Engineer: The target is a protein adenylyltransferase from Thermoplasmata: MEDTDVKIANVMDLESLGRSISPIAKRCNITGVFLFGSRARGDFDENSDYDLVVDVNDDYDIGDHVRFIDDVSKALGHDVDVITRRSLNDDRFSKDVLREMVHVC

The starting nanobody, numbered sequentially like the target, is: QVQLQESGGGLVQAGGSLRLSCAASGREFDIPYSGWFRQAPGKEREFVATVEQSTDDTVYADFVKGRFTLSRDNAKNMVYLQMNSLKPEDTAVYYCGALASNSNSPPGATRLYWGQGTQVTVSS

Predicted complex (target, then binder):
Amino acid sequence: MEDTDVKIANVMDLESLGRSISPIAKRCNITGVFLFGSRARGDFDENSDYDLVVDVNDDYDIGDHVRFIDDVSKALGHDVDVITRRSLNDDRFSKDVLREMVHVC
Amino acid sequence: QVQLQESGGGLVQAGGSLRLSCAASGREFDIPYSGWFRQAPGKEREFVATVEQSTDDTVYADFVKGRFTLSRDNAKNMVYLQMNSLKPEDTAVYYCGALASNSNSPPGATRLYWGQGTQVTVSS
Repeated sequence: MEDTDVKIANVMDLESLGRSISPIAKRCNITGVFLFGSRARGDFDENSDYDLVVDVNDDYDIGDHVRFIDDVSKALGHDVDVITRRSLNDDRFSKDVLREMVHVC
Repeated sequence: QVQLQESGGGLVQAGGSLRLSCAASGREFDIPYSGWFRQAPGKEREFVATVEQSTDDTVYADFVKGRFTLSRDNAKNMVYLQMNSLKPEDTAVYYCGALASNSNSPPGATRLYWGQGTQVTVSS
């Protein structure tokens, strides 16, 4: 069943995703990475983007932000959308993200 | 959707100068950061320079060493890279990049957009 296959791949994908992203996050002043969106819900296809929430430290700057997006996109072979956690608020979208997001690294 | 088009590349002798231009079109959305990357044959793409729109903060890669200057003309929706004292090792395809969101991105998210690239060749 396709849903079962996606769930099995998601577990393995999360471990592999964490191994790929962790060294990139560390050199970019990122202290946590979370996946949300279709890849977190399991309703993605092979062309789907990665949607990420990141926790950052006080040293994080625009150079870090650009390098993180570029390096992760290269590592994953897909476009990557990034939101910092501090930009999330009380609106419905932010609540949905916080409910569905899964820790990656 | 943001579309970026580079121009100004070409063949130049070592020690020479080129000015790269990046025209942005279709930008109905906030583009707070733009900059330049480059890729030489057989090498990974590397960061060259970026600028933040509201602060004029610029970041240059270490290899630039004051030889390149990034600038903007907001009235023309243009970003420029002035490259002086060019060396053969500067030979690469130069890409304009932008951090932006679009209607398909989650609210508050940014991603990188790329142009098609412009070839810079520096002969010794």

Analyst: All structures and binding outcomes here come from computation, and none from measurement.

Engineer: What happens with T110Q, in the binder's CDR3?

Analyst: It ranks about level with the start, which remains the working design. Glutamine keeps the backbone hydrogen bond to target V82 but loses threonine's bond to target H65, and binder L99 leaves target I62. The H65 bond appears dispensable.

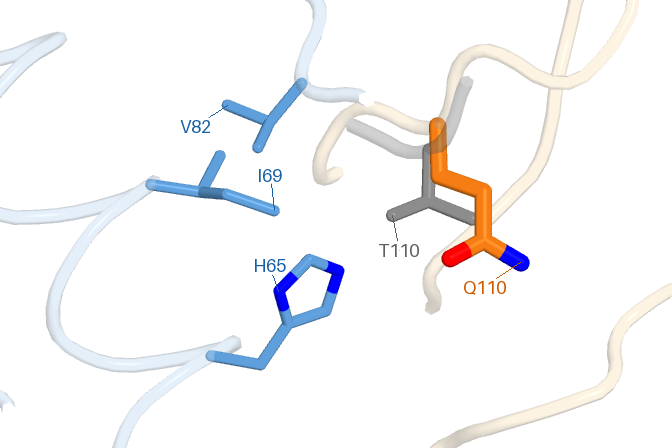
T110Q near target H65, I69 and V82, with the old side chain gray, the new one orange and target residues blue. Dashes in these pictures mark polar contacts in a single prediction; the text follows the consensus of the predictions, so the two can differ.

Engineer: And L99M+P106Y+A109S+T110N, all in CDR3?

Analyst: That scores below the working design. Binder L99 had rested on target I62, H65 and V66, P106 on F36, D51, D81 and F93, and A109 on D81 and I83. The variant has no reliable placement, and no single mutation can be blamed.

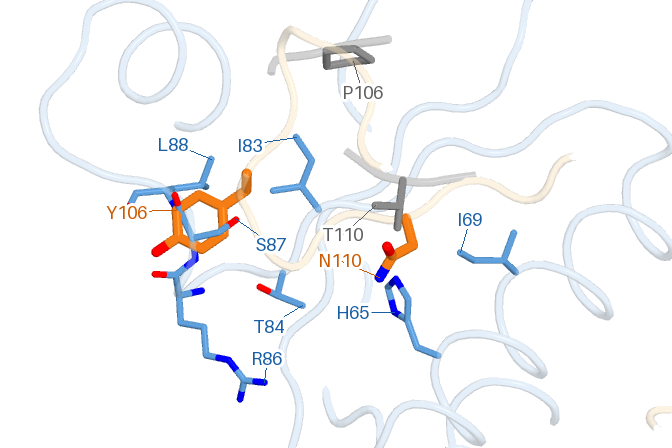
P106Y and T110N laid onto the earlier pose, near target H65, I69, I83 and S87.

Engineer: How does L112Y do, toward the end of CDR3?

Analyst: It ranks lower. Leucine lies against V66, I69 and D70 on a target helix, whereas the tyrosine variant cannot be positioned with confidence. The larger ring may fit that surface poorly.

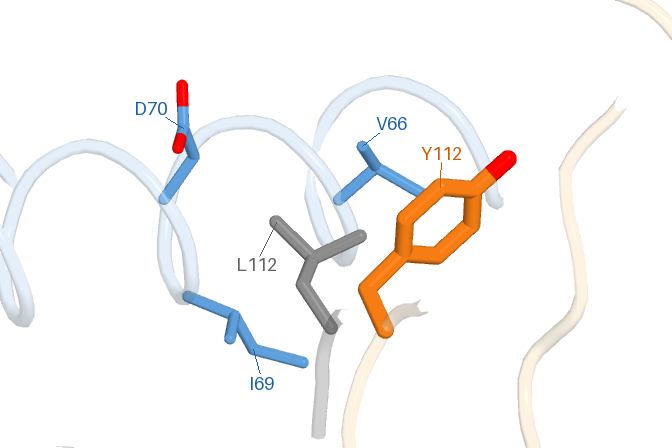
L112Y beside target V66, I69 and D70.

Engineer: What about A109H, in the same loop?

Analyst: It comes out behind in the prediction. Histidine reaches target F93 but gives up alanine's contacts with D81 and I83. Binder P106 also loses target F36 and D81, and binder P107 loses F93, suggesting that the added bulk displaces the loop.

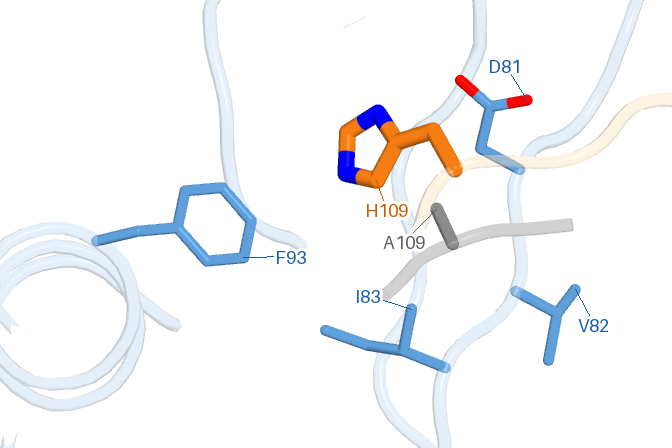
A109H with target D81, V82, I83 and F93.

Engineer: What does R111Q do in CDR3?

Analyst: It scores below the working design, with no dependable pose. Arginine forms salt bridges with target D49, D79 and D81. Neutral glutamine cannot balance that cluster of negative charge, which probably explains the drop.

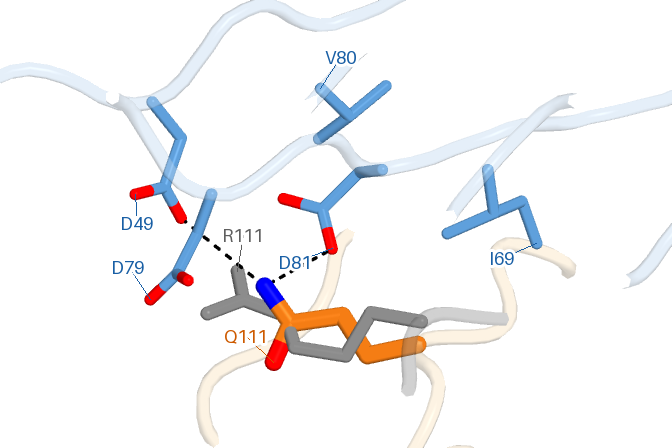
R111Q near target D49, D79 and D81.

Engineer: Take P106L+A109S+T110N+R111F together.

Analyst: The combination ranks far lower, and its placement is uncertain. Phenylalanine cannot reproduce the binder arginine's salt bridges, a plausible cause, but the other mutations also alter residues that touched the target.

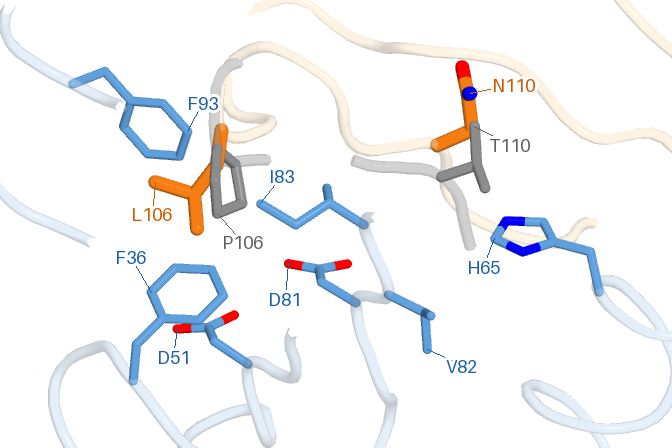
P106L and T110N near target F36, H65, D81, V82 and F93.

Engineer: How about T110V?

Analyst: It scores above the start and becomes the working design. The backbone bond to target V82 stays, while the H65 bond and binder L99's contact with target I62 go. Glutamine does the same without a gain, so the contacts don't explain the difference. Possibly valine, branched like threonine but nonpolar, suits the extended backbone and nearby hydrophobic surface.

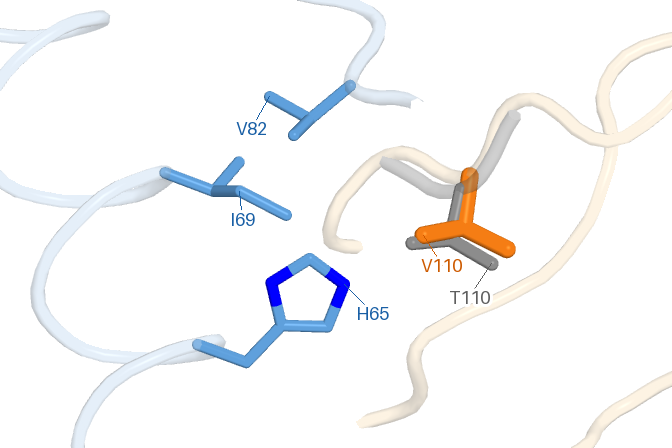
T110V beside target H65, I69 and V82.

Engineer: With V110 in place, what about P107W in CDR3?

Analyst: That falls far behind in the prediction. Proline sat against target F93, whereas tryptophan only grazes I83 and S87. Binder W114 gains target V66, but binder L99, S105 and P106 lose target H65, D81 and F36, respectively. Swapping a rigid proline for a bulky ring may reshape the loop.

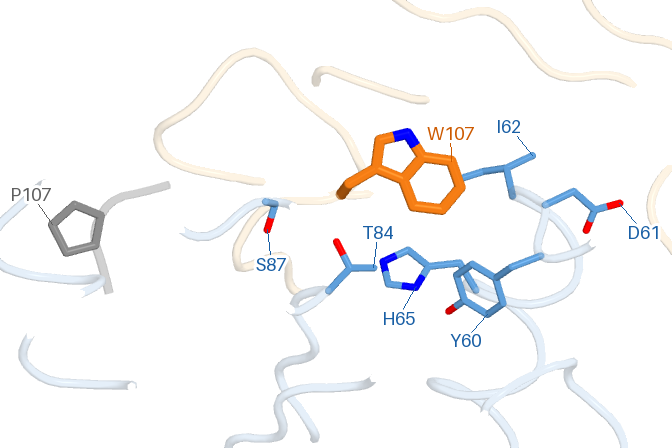
P107W with the old binder laid onto the new pose, near target I62, H65, T84 and S87.

Engineer: And L99V, near the start of CDR3?

Analyst: It ranks much lower. Leucine presses against target H65 and V66, while valine just brushes V66 and I69, probably because it is too short. A new salt bridge from binder R45 to target D70 does not compensate.

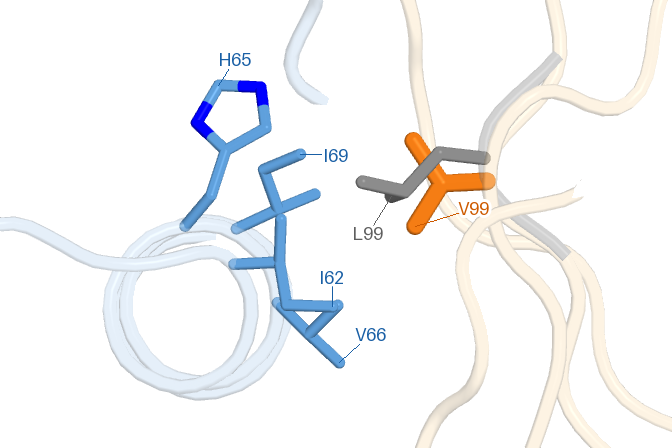
L99V facing target I62, H65, V66 and I69.

Engineer: Next is T50G in CDR2, as part of T50G+L99N+G108A+L112Q.

Analyst: This scores far below the working design and yields no trustworthy pose. Binder T50 had touched target I62, and G108 had skimmed V82 and I83. Making both binder leucines polar probably costs hydrophobic contact around target V66, though their share cannot be separated out.

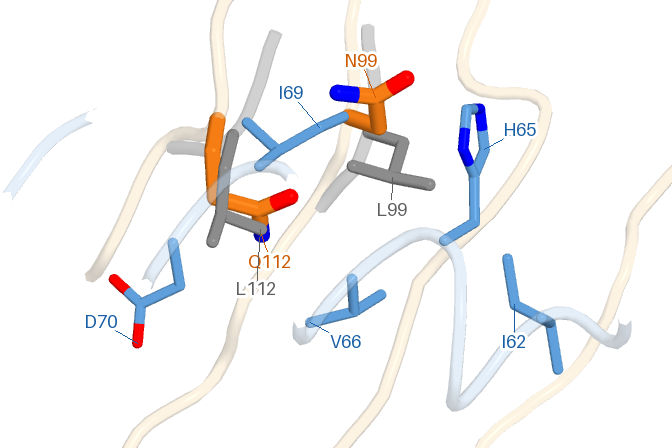
L99N and L112Q laid onto the earlier pose, near target H65, V66, I69 and D70.

Engineer: What does P106R do?

Analyst: It comes out ahead in the prediction and is carried forward. Arginine keeps proline's contact with target F93, loses F36, and forms salt bridges with D51 and D81. That charge pairing plausibly outweighs the losses: binder S105's bond to target D81, and binder A109's contacts with D81 and I83. Binder R111 and W114 also gain contact with target D81 and V66, respectively.

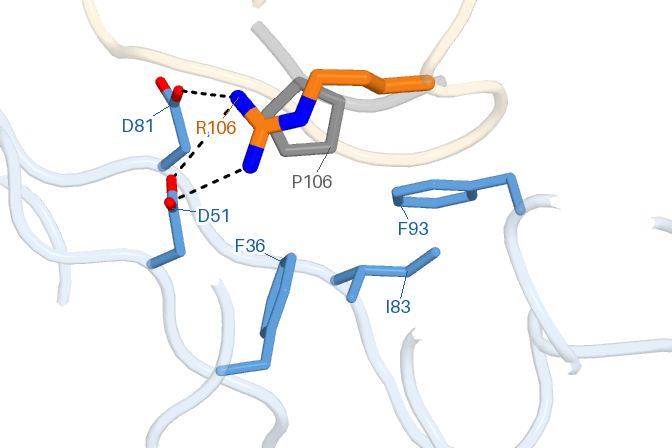
P106R among target F36, D51, D81, I83 and F93.

Engineer: Then Y33D+T50V+R106P+G108S, spanning all three CDRs?

Analyst: It ranks higher and becomes the working design. In CDR1, D33 touches target I62 as tyrosine did. Binder V50 sits against target I62 and V66, where threonine only grazed I62, and S108 adds a light touch on target S87. In the framework, F37 gains target D70, while E44 and R45 form salt bridges with target K74 and D70.

Restoring proline sacrifices R106's salt bridges but keeps target F93, while binder P107 loses F93 and W114 loses V66. Better contact along the target helix may account for the gain, but no mutation can be credited alone.

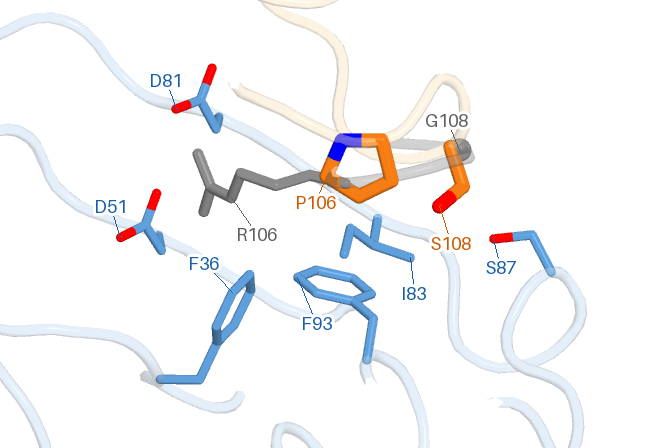
R106P and G108S near target D51, D81, I83, S87 and F93.

Engineer: From there, how does S108T fare?

Analyst: It scores about the same, so serine stays. Threonine settles against target S87, where serine only brushed V82, I83 and S87. Firmer contact there seems to add little.

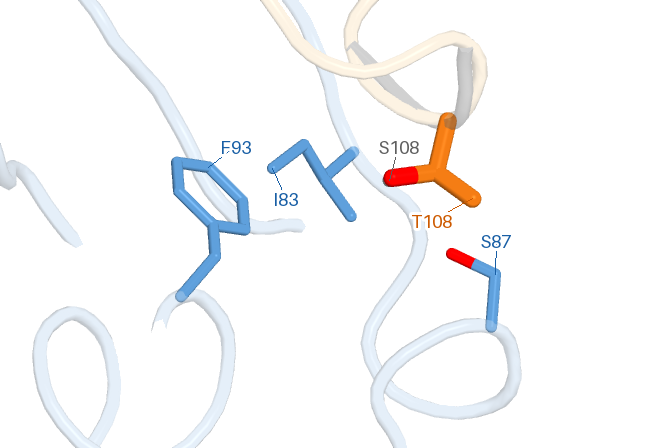
S108T near target I83, S87 and F93.

Engineer: What about V50W+V59N+S108I+R111H?

Analyst: It lands far behind in the prediction, and the pose shifts. In CDR2, W50 keeps target I62 but loses V66, and N59 gives up valine's contacts with target D61 and G63. Binder I108 reaches target F93, while H111 offers a hydrogen bond to target D81 in place of arginine's salt bridges.

Binder F47 and W114 gain contacts, but D33, F37 and E44 lose target I62, D70 and K74, respectively. Lost charge and added bulk could both contribute.

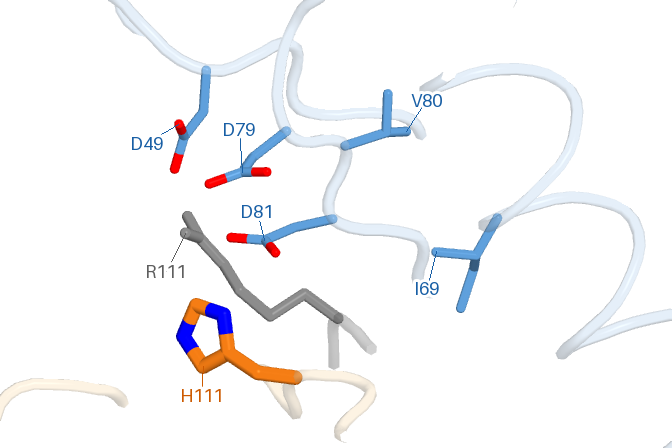
R111H near target D49, D79 and D81.

Engineer: How does L112Y do on this working design?

Analyst: It scores far below it. Tyrosine retains target V66 but loses leucine's contacts with I69 and D70. Along with the earlier step, this suggests that leucine's shape fits the helix better.

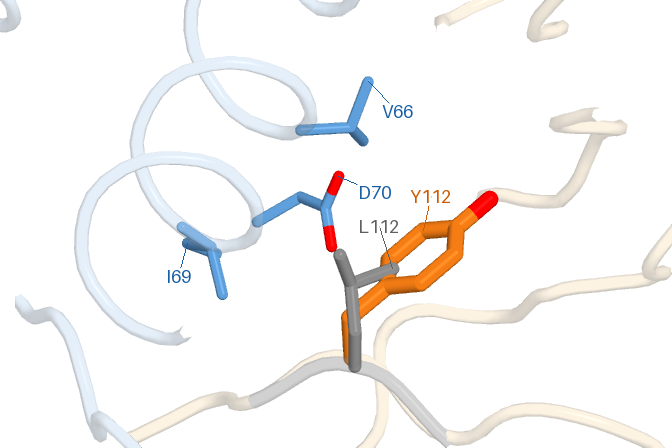
L112Y against target V66, I69 and D70.

Engineer: And L99M+S108E+V110N+R111Y?

Analyst: That ranks much lower. Binder M99 touches target H65 as well as V66, and N110 keeps the backbone bond to target V82, but E108 makes no stable contact. Binder Y111 rests on target D81 without arginine's salt bridges. That loss is a likely contributor, given R111Q, though it isn't isolated here.

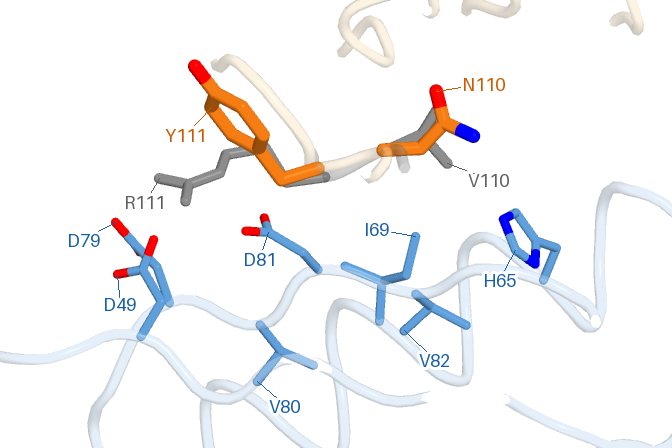
V110N and R111Y near target D49, H65, D79, D81 and V82.

Engineer: What happens with S108D?

Analyst: The prediction is essentially a tie, and serine is kept. Aspartate lies more firmly against target I83 and S87, while binder A109 loses I83. The position apparently tolerates a small charged residue too.

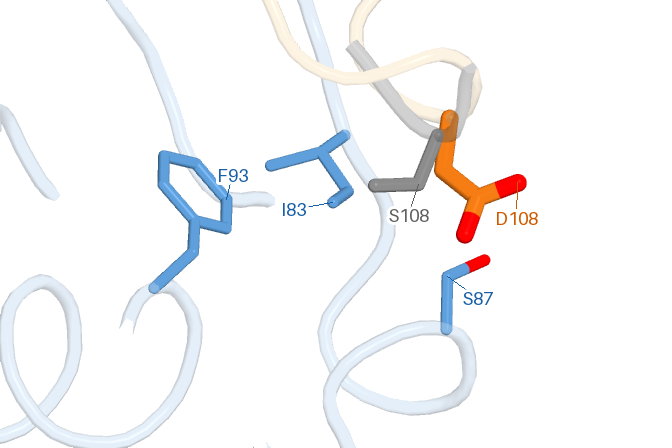
S108D beside target I83, S87 and F93.

Engineer: What about E52S, in CDR2?

Analyst: It ranks about level, leaving the working design unchanged. Serine touches target I62 just as glutamate does, so neither length nor charge seems important here.

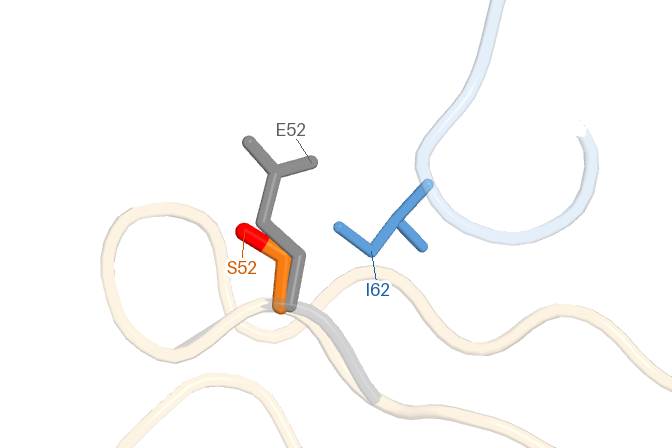
E52S next to target I62.

Engineer: And D33I+A109G+V110S+L112F?

Analyst: It scores far below the working design. Binder I33 still touches target I62, but G109 loses I83 and only skims D81. Binder S110 trades the backbone pairing with target V82 for a bond to D81, and F112 keeps target V66 and I69 but loses D70.

Binder V59 and L99 gain contacts, while R111 loses some contact with target D81 and W114 leaves D70. The lost pairing and the aromatic ring at 112 are both plausible causes.

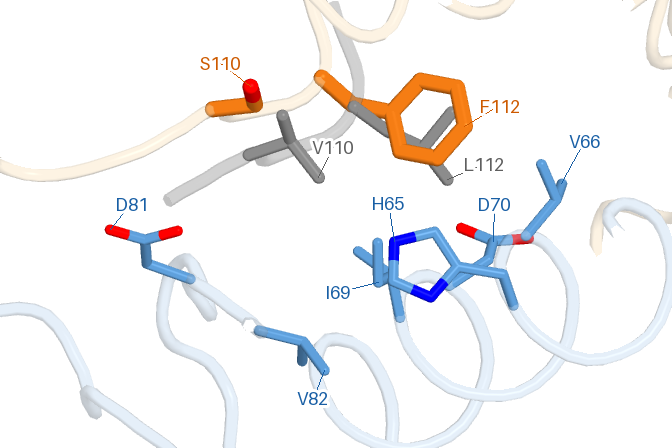
V110S and L112F near target V66, I69, D70, D81 and V82.

Engineer: Which design is best overall?

Analyst: The one carrying Y33D+T50V+G108S+T110V, which ranks far higher than the start and has a confidently predicted interface: QVQLQESGGGLVQAGGSLRLSCAASGREFDIPDSGWFRQAPGKEREFVAVVEQSTDDTVYADFVKGRFTLSRDNAKNMVYLQMNSLKPEDTAVYYCGALASNSNSPPSAVRLYWGQGTQVTVSS

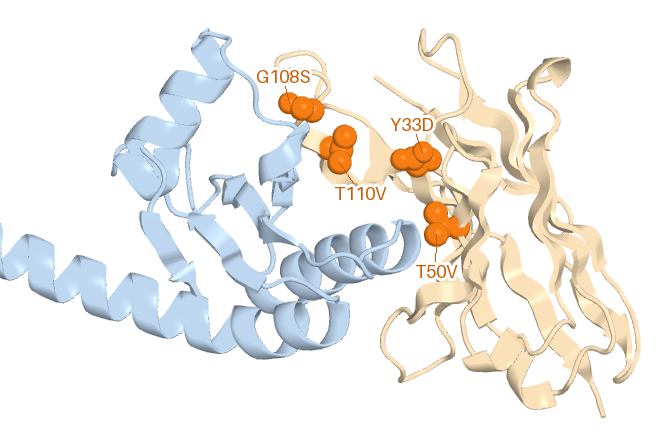
The final complex, with the target pale blue, the binder pale orange and side chains that differ from the start as orange spheres.

Engineer: What does this target want from a binder?

Analyst: The predictions favor arginine at binder 111, facing target D49, D79 and D81, and valine at 110, its backbone paired with target V82. Arginine at 106 can also engage the target's acidic residues, although the best design does without it.

Along the target helix from I62 to K74, they favor leucines at binder 99 and 112. The best design supports these with nonpolar V50, V59, F37, F47 and W114, and with salt bridges from E44 and R45. Binder 52 accepts serine, and 108 accepts several small polar residues.

The changes to avoid, going by the predictions, are removing the charge at 111, shortening 99, placing an aromatic ring at 112, and putting bulky side chains in place of P107 or A109.